# Substitutions in a minibinder directed at a bacterial acetyltransferase

The target is a bacterial acetyltransferase, with the sequence: MTFLHLRPGRGAVDQPDLVRIWRRAVDATHDFLAPADRDEIQAKLATDYLPAVTLTVAERAGAPVGFSGVAGDGLEMLFVDPDSRGSGVGTALLEQAITEQGVRRVEVNEQNPAATGFYLHRGFEIVGRSDTDADGRAYPLLRLRLRGSGPLA

The starting design is a 68-residue minibinder: SMEKKLKQHKMFLETFARLIKDHNDTLTPKFRKIVIEVLEQQKKNYLKDGFDDKKIIDKFEELIKKLQ

Structure prediction before any mutation:
């Protein structure tokens, strides 16, 4: 019997597990990212991206299997180990982020339509598009916002 | 690699066709405009990768027309 448990991130203690989960997830779902860009993003993950967010870690049988990163009302990260995909980890992390951390917006790579579908199914809608990511790379982003209840709730 | 790219294009098209169908009753003019831009870009990417299946190209164009 393996229950899913969500807990706050522990900073540097979690970083090796979260970087591993990120890379495994990205390799499985982000084939459109050039290998050099994946390496550059990974190098910034520990130094720039993980420290800039409030982390929640999903555990199963005492092992991290996914995590979220929240800043303000934005879900900046949501990653699930590929071996745990389809088992409710992503939904649990998203629901906790919405209900407990006030998340109302997320950006997804346009070239990752499964991720778009995940959020649209859970009440988000497409409200914007950018030709490039935040660092100016040619990876278009879709901006999604939780329908009807965002900042006014 | 070409086989993988084709699979990605097909999955994109199937997913967006389903998303458009599922959200048809709540499509705002802004939503429609954004999704048309997405579909136009992905059709260009499909052609740029060297694919030319008429059924797939027609499906892109059908979805775009549906949103106009």
């Amino acid at each position: 019997m393996t229950f899913l448990h969500l807990r706050p991130g522990r900073g540097a203690v979690d970083q090796p597990d979260l970087v591993r989960i990120w890379r495994r997830a990205v390799d499985a779902t982000h084939d459109f990212l050039a290998p050099a860009d994946r390496d550059e993003i990974q190098a910034k993950l520990a130094t720039d991206y993980l420290p800039a967010v409030t982390l929640t870690v999903a555990e199963r049988a005492g092992a991290p299997v996914g995590f979220s990163g929240v800043a303000g009302d934005g879900l900046e990260m949501l990653f699930v180990d590929p071996d745990s995909r389809g088992s409710g980890v992503g939904t649990a992390l998203l629901e906790q982020a919405i209900t407990e951390q006030g998340v109302r917006r997320v950006e997804v790579n346009e070239q990752n339509p499964a991720a778009t579908g995940f959020y649209l199914h859970r009440g988000f809608e497409i409200v914007g598009r950018s030709d490039t990511d935040a660092d100016g790379r040619a990876y278009p982003l879709l901006r999604l916002r939780l329908r009807g209840s965002g900042p006014l709730a | 690699s070409m086989e993988k790219k084709l699979k990605q294009h097909k999955m994109f098209l199937e997913t967006f066709a389903r998303l458009i169908k599922d959200h048809n009753d709540t499509l705002t003019p802004k939503f429609r405009k954004i999704v048309i831009e997405v579909l136009e870009q992905q059709k260009k990417n499909y052609l740029k990768d060297g694919f030319d299946d008429k059924k797939i190209i027609d499906k892109f164009e059908e979805l775009i027309k549906k949103l106009q």

Every verdict on binding, like every structure, comes from computation rather than measurement.

(1) Predicted binding after T15Q is on par with that of the starting design. Thr15, in the binder's first helix, rests against target Pro113, and glutamine does the same. Elsewhere, binder Gln8 gains a hydrogen bond to the backbone of target Asp31, while binder Lys4 loses its packing against that residue. The longer polar side chain appears tolerated, but the starting sequence remains the working design.

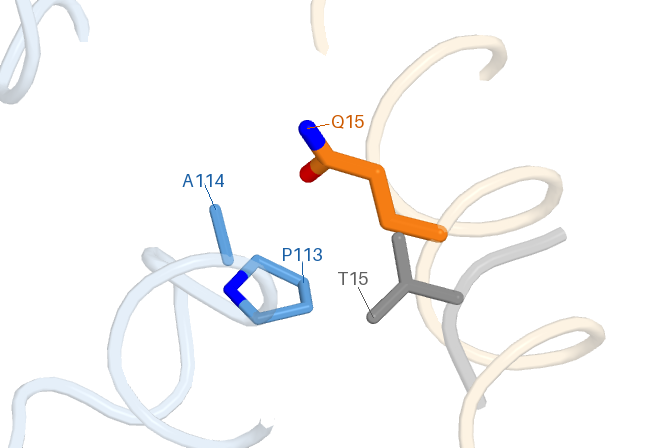
T15Q beside target Pro113 and Ala114, with the old side chain in gray, the new one in orange and the target's residues in blue. These views use one predicted model apiece and draw its polar contacts as dashes; only those that persist from model to model count as bonds in the text.

(2) The T15M variant looks like a large step backward in predicted binding. Whereas threonine lies against target Pro113, the methionine variant cannot be placed on the target with confidence. Since glutamine is of similar length and is tolerated, the position may prefer a polar side chain, although there are no reliable new contacts to confirm this.

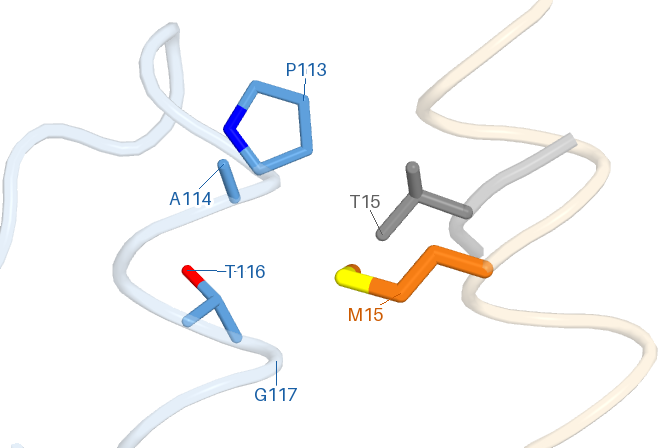
T15M with target Pro113, Ala114, Thr116 and Gly117.

(3) For H23E, the prediction flags a large loss of affinity. His23, in the first helix, packs against target Leu120, and with glutamate there no dependable binding mode emerges. A negative charge may be a poor neighbor for this nonpolar side chain, and the working design keeps its histidine.

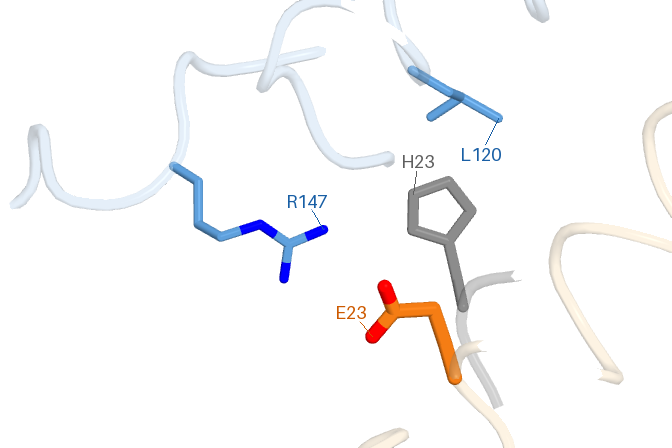
H23E with target Leu120 and Arg147.

(4) Q8N is best read as a major downgrade to modelled binding. Gln8 of the first helix only grazes target Asp31, yet shortening it by one methylene group leaves the arrangement of the whole complex uncertain. So slight a contact does not explain the result, and the substitution is set aside.

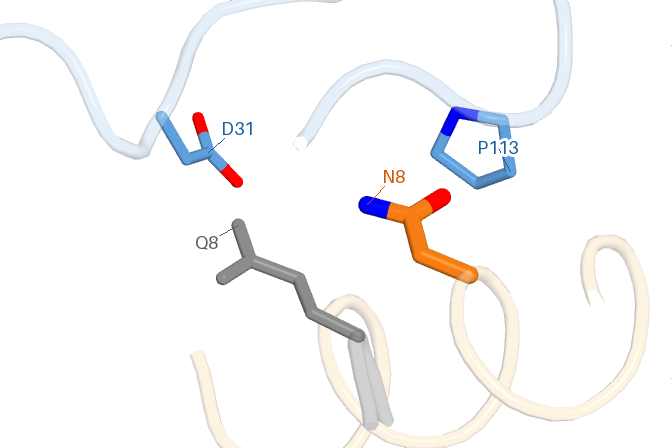
Q8N with target Asp31 and Pro113.

(5) K4E leaves the design a far weaker predicted binder. Lys4, near the beginning of the first helix, lies against the target loop residue Asp31 and forms a salt bridge with it. The variant has no well-defined position on the target, plausibly because reversing the charge turns an attraction into a repulsion. Lys4 is retained.

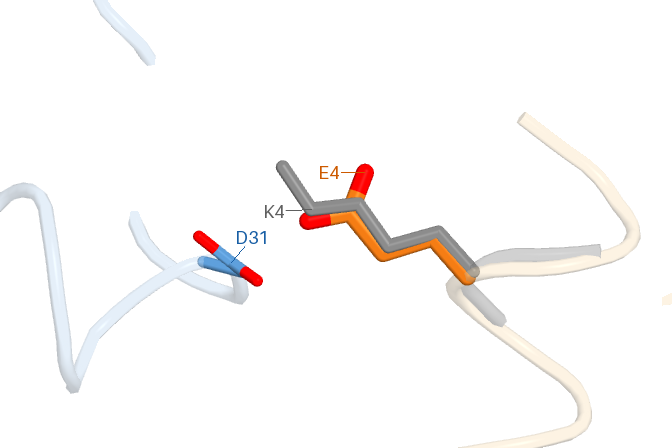
K4E near target Asp31, with the variant laid onto the earlier design's pose.

(6) Computed binding after F12R is worse than that of the working design. Phe12, in the first helix, packs against target Pro113, while the arginine variant yields no trustworthy complex. Aromatic rings often pair well with proline, and a flexible, charged side chain probably replaces that surface poorly. The working design is unchanged.

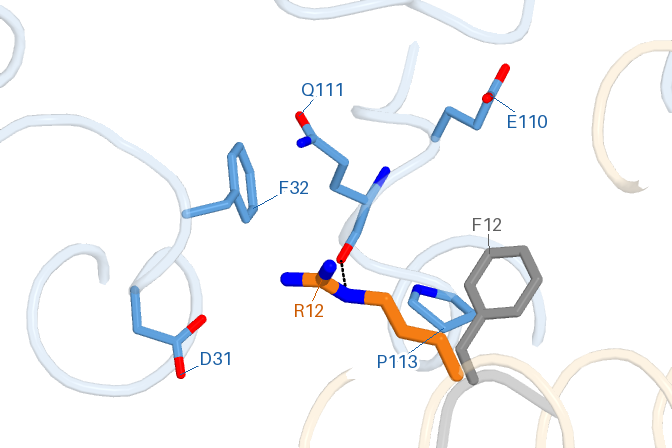
F12R with target Asp31, Phe32, Glu110, Gln111 and Pro113.

(7) The F31Q variant looks like an improvement in predicted binding. Phe31, in the binder's second helix, rests on Ile126 in a strand of the target. Glutamine instead forms hydrogen bonds to target Glu125 and to the backbone of Ile126, which suggests that this strand offers polar partners that a phenyl ring cannot satisfy. The gain comes even though binder Phe16 loses contact with target Pro113, and binder Leu19 with target Thr116 and Gly117. F31Q enters the working design.

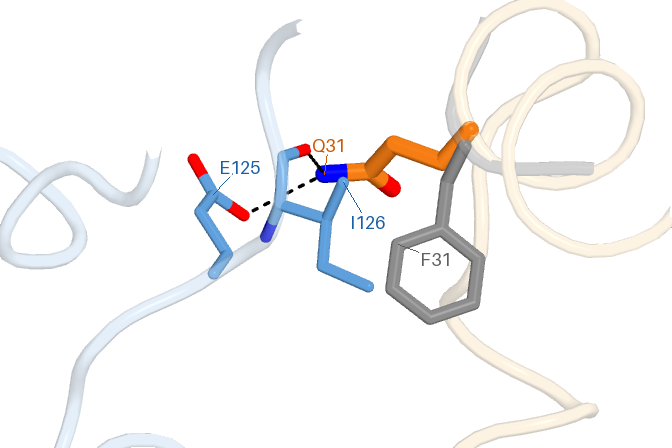
F31Q with target Glu125 and Ile126.

(8) For Q41L, the calculation points to a steep fall in affinity. Gln41 of the second helix makes only glancing contact with target Glu110 and Arg129, and the leucine variant has no credible placement. Both target residues are charged, so a hydrated amide may suit the site better than a hydrocarbon, though such light contacts hardly account for the size of the loss. Gln41 stays.

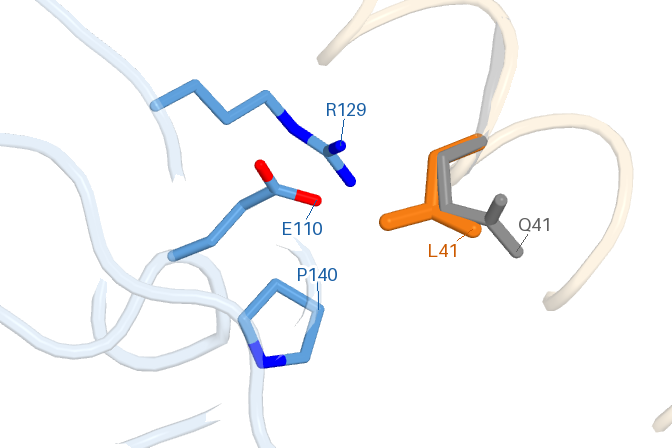
Q41L near target Glu110, Arg129 and Pro140, with the variant superimposed on the earlier design's pose.

(9) Together, M11R and T15E amount to a large upgrade in predicted binding. In the first helix of the working design, Met11 packs against target Pro113, and Thr15 now only brushes target Pro113 and Gly117. Arg11 lies against target Asp31, forms a salt bridge with it and hydrogen-bonds to the backbone of target Gln111. Glu15 packs against target Pro113 and Ala114 and hydrogen-bonds to the Ala114 backbone. Binder Gln8, Phe12 and Phe16 gain packing against target Asp31, Gln111 and Pro113, respectively, while binder Leu19 loses target Leu120. The arginine appears to link two target loops, and the carboxylate may suit the start of a target helix, where backbone NH groups are typically exposed. Neither substitution can be credited alone, and both are carried forward.

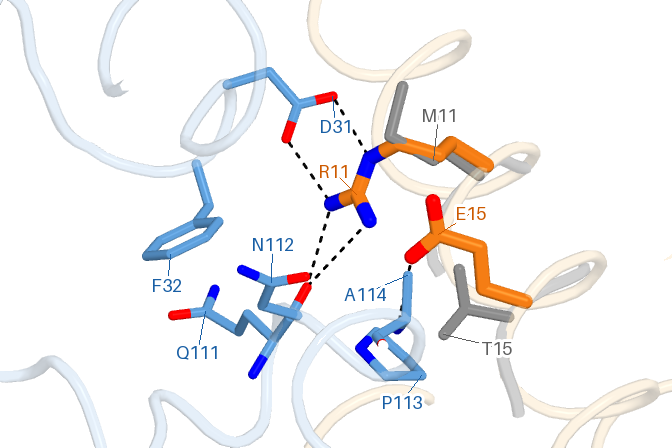
M11R and T15E near target Asp31, Gln111, Pro113 and Ala114, with the old binder laid onto the new pose.

(10) V38Y is expected to leave the design a much weaker binder. Val38, in the second helix, sits against target Glu110 and Leu142, and no convincing complex is obtained with tyrosine. The likely inference is that a space suited to a compact, branched side chain cannot hold a phenol ring. Valine is kept.

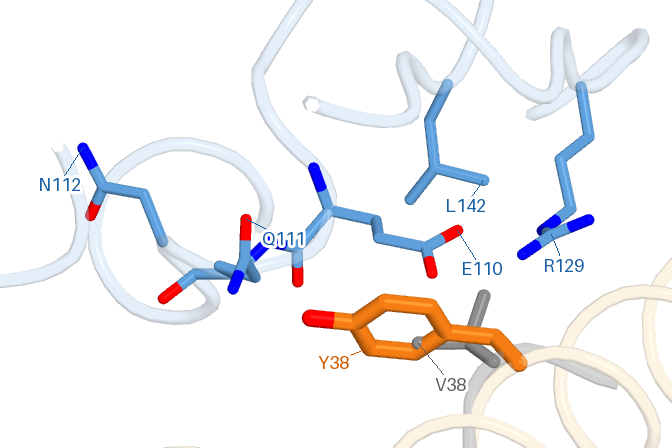
V38Y near target Glu110, Arg129 and Leu142, with the variant laid onto the earlier design's pose.

(11) Modelled binding after I34T is level with that of the working design. Ile34 of the second helix contacts the target strand residues Ile126 and Arg129, and threonine preserves these contacts. Both side chains branch at the beta carbon, so shape may matter more here than hydrophobicity. With no evident advantage, the substitution is not adopted.

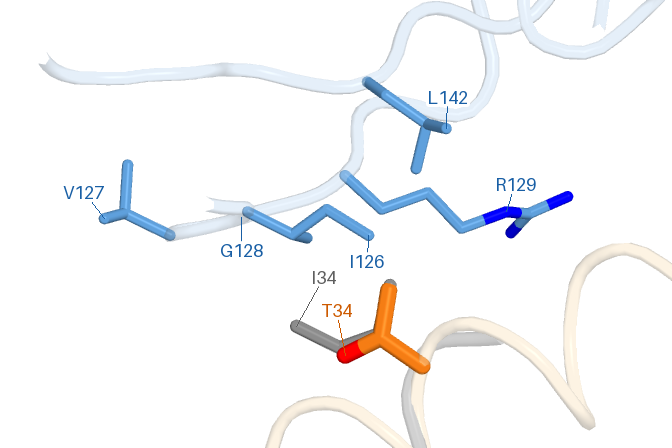
I34T with target Ile126, Val127, Gly128, Arg129 and Leu142.

(12) The variant combining L19E and Q42M looks like a severe setback for predicted binding. Leu19 of the first helix packs against target Thr116, and Gln42 of the second scarcely reaches target Gln111. With both replaced, the binder's position becomes uncertain. Pressing a carboxylate against the target helix in place of leucine could be costly, but its effect cannot be separated from that of the methionine. Both substitutions are dropped.

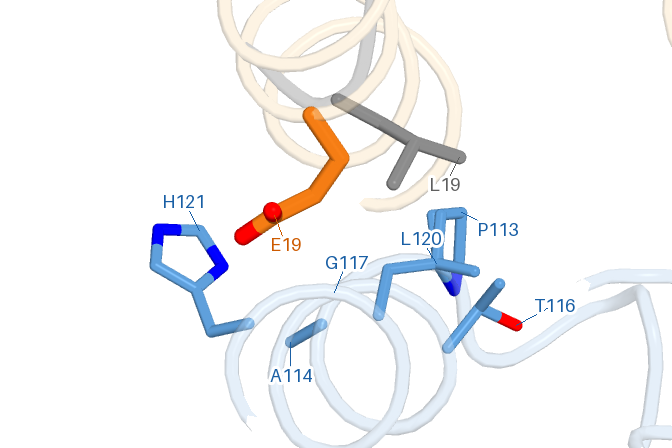
L19E near target Pro113, Thr116, Gly117 and Leu120, with the variant superimposed on the earlier design's pose.

(13) For H23L, the prediction signals a loss of affinity. In the working design, His23 packs against target Leu120 and His121 and hydrogen-bonds to the latter, whereas leucine keeps only the Leu120 contact. Binder Arg11 also loses its packing against target Asp31, and binder Glu15 its packing and hydrogen bond with target Ala114. A new hydrogen bond from binder Gln42 to target Glu110 apparently does not compensate. The cost may therefore be spread along the first helix, and His23 remains.

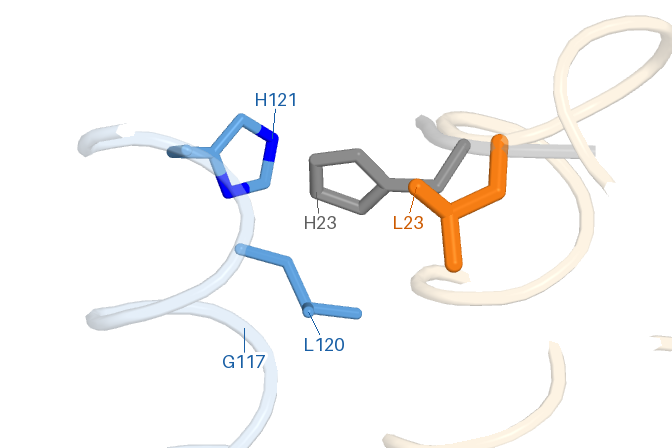
H23L with target Gly117, Leu120 and His121.

(14) F12D can be regarded as a sharp downgrade to computed binding. Phe12 packs against target Gln111 and Pro113, but aspartate reaches only the proline. Binder Arg11 and Glu15 lose their hydrogen bonds to the target backbone, and Arg11 its packing against target Asp31, although binder Leu19 regains target Leu120. Taken with F12R, this suggests that neither charge replaces the ring, which may also help to seat its polar neighbors. Phe12 is retained.

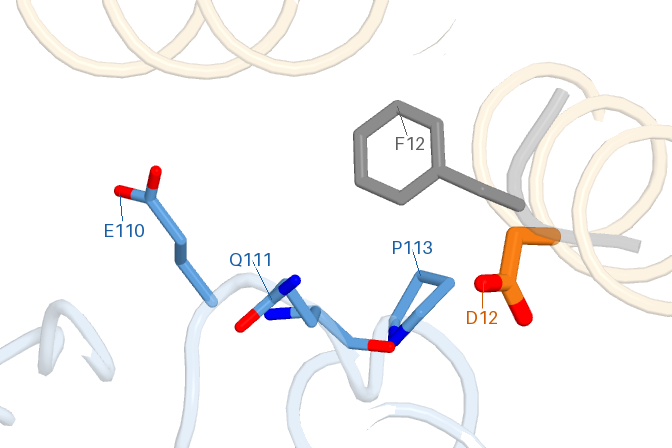
F12D with target Glu110, Gln111 and Pro113.

(15) V35L makes the design a stronger predicted binder. Val35, in the second helix, only skims target Ile126, whereas the longer leucine packs against it. Binder Lys30 gains packing and a backbone hydrogen bond with target Val127, and binder Leu19 recovers target Leu120, while binder Gln31 gives up its hydrogen bond to target Glu125. The added nonpolar reach probably improves the fit along the target strand. V35L joins the working design.

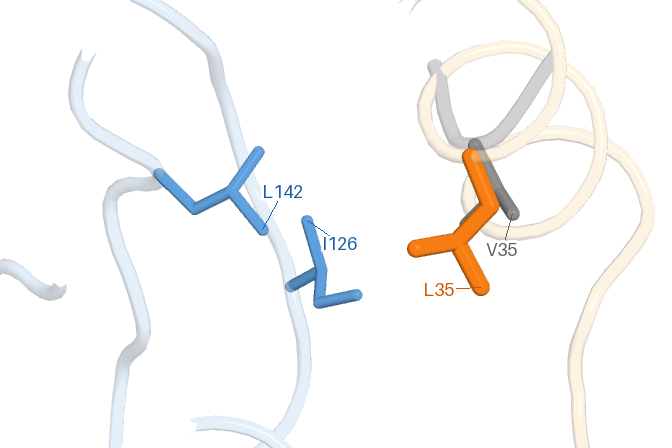
V35L with target Ile126 and Leu142.

(16) Predicted binding after V38R is far worse than that of the working design. Valine still packs against target Glu110 and Leu142, and the arginine variant cannot be positioned reliably, although it might in principle pair with the glutamate. As with tyrosine, excess bulk is a plausible cause, and Val38 stays.

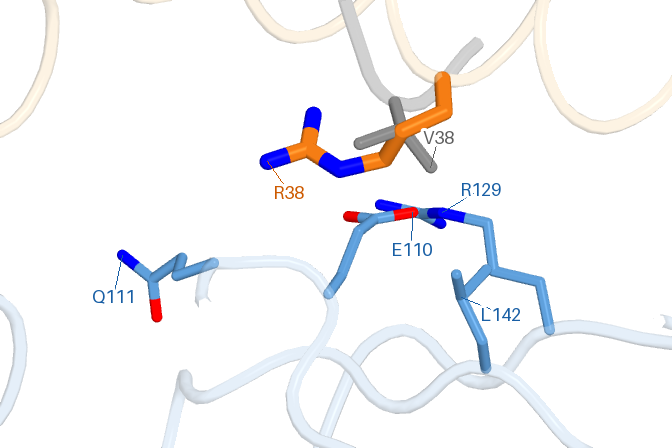
V38R with target Glu110, Gln111, Arg129 and Leu142.

(17) The variant with F16M and H23N appears to make little difference to modelled binding. In the first helix, Met16 rests on target Pro113 as phenylalanine does, and Asn23 keeps the contact with target Leu120 but loses that with target His121. Packing against His121 thus seems dispensable in this combination, although opposing effects of the two substitutions cannot be excluded. Neither is carried forward.

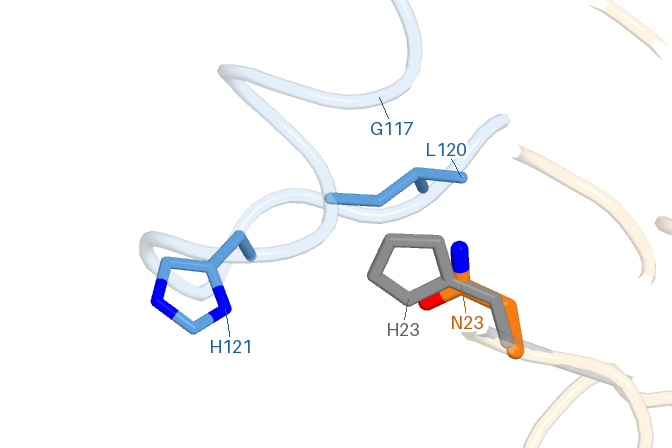
H23N with target Gly117, Leu120 and His121.

(18) For Q8N, now applied to the current working design, the prediction indicates essentially unchanged affinity. Gln8 packs against target Asp31 and hydrogen-bonds to its backbone, and asparagine does both, while binder Lys30 loses its packing against target Val127. The same substitution is very costly in variant 4, so the contacts acquired since may make the interface more tolerant. Gln8 is kept.

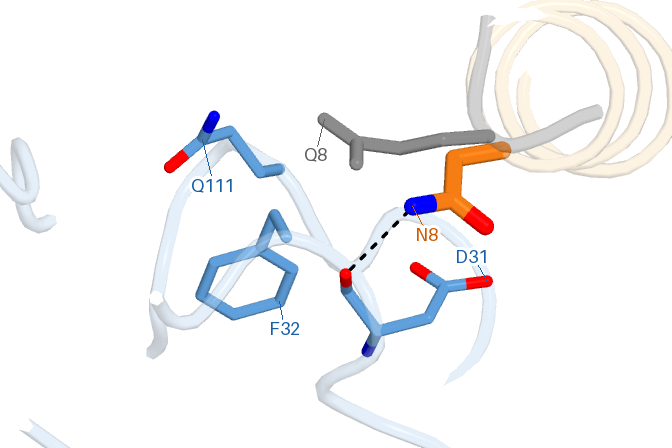
Q8N with target Asp31, Phe32 and Gln111.

The best design of the series is variant 15, which carries M11R, T15E, F31Q and V35L. Its interface is modelled with confidence, and its predicted binding is far better than that of the starting design.

Its sequence is: SMEKKLKQHKRFLEEFARLIKDHNDTLTPKQRKILIEVLEQQKKNYLKDGFDDKKIIDKFEELIKKLQ

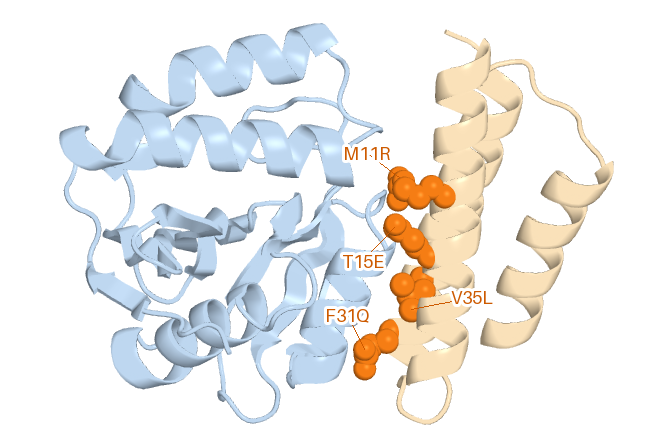
The final complex, with the target in pale blue, the binder in pale orange and the side chains that differ from the start as orange spheres.

Against this target, the predictions favor a first helix that combines polar anchors with nonpolar packing. Arg11 and Glu15, supported only as a pair, engage target Asp31 and the backbone of target Gln111 and Ala114, while an amide at binder position 8 meets the Asp31 backbone. An aromatic ring at position 12 and nonpolar side chains at 16 and 19 gather around target Pro113, and binder Leu19 and His23 extend the contact to target Leu120.

On the second helix, the predictions favor hydrogen bonds from Lys30 and Gln31 to the backbone of the target strand, together with a leucine at position 35 that reaches target Ile126. Binder position 34 accepts isoleucine or threonine, whereas position 38 does best with compact valine against target Glu110 and Leu142.

The binder changes that the predictions disfavor are bulk at position 38, either charge at 12, glutamate or leucine at 23, leucine at 41, and L19E combined with Q42M. Glutamate at 4 and methionine at 15 are also costly, though each is examined only in the starting design, and Q8N shows that a predicted penalty can depend on the rest of the interface.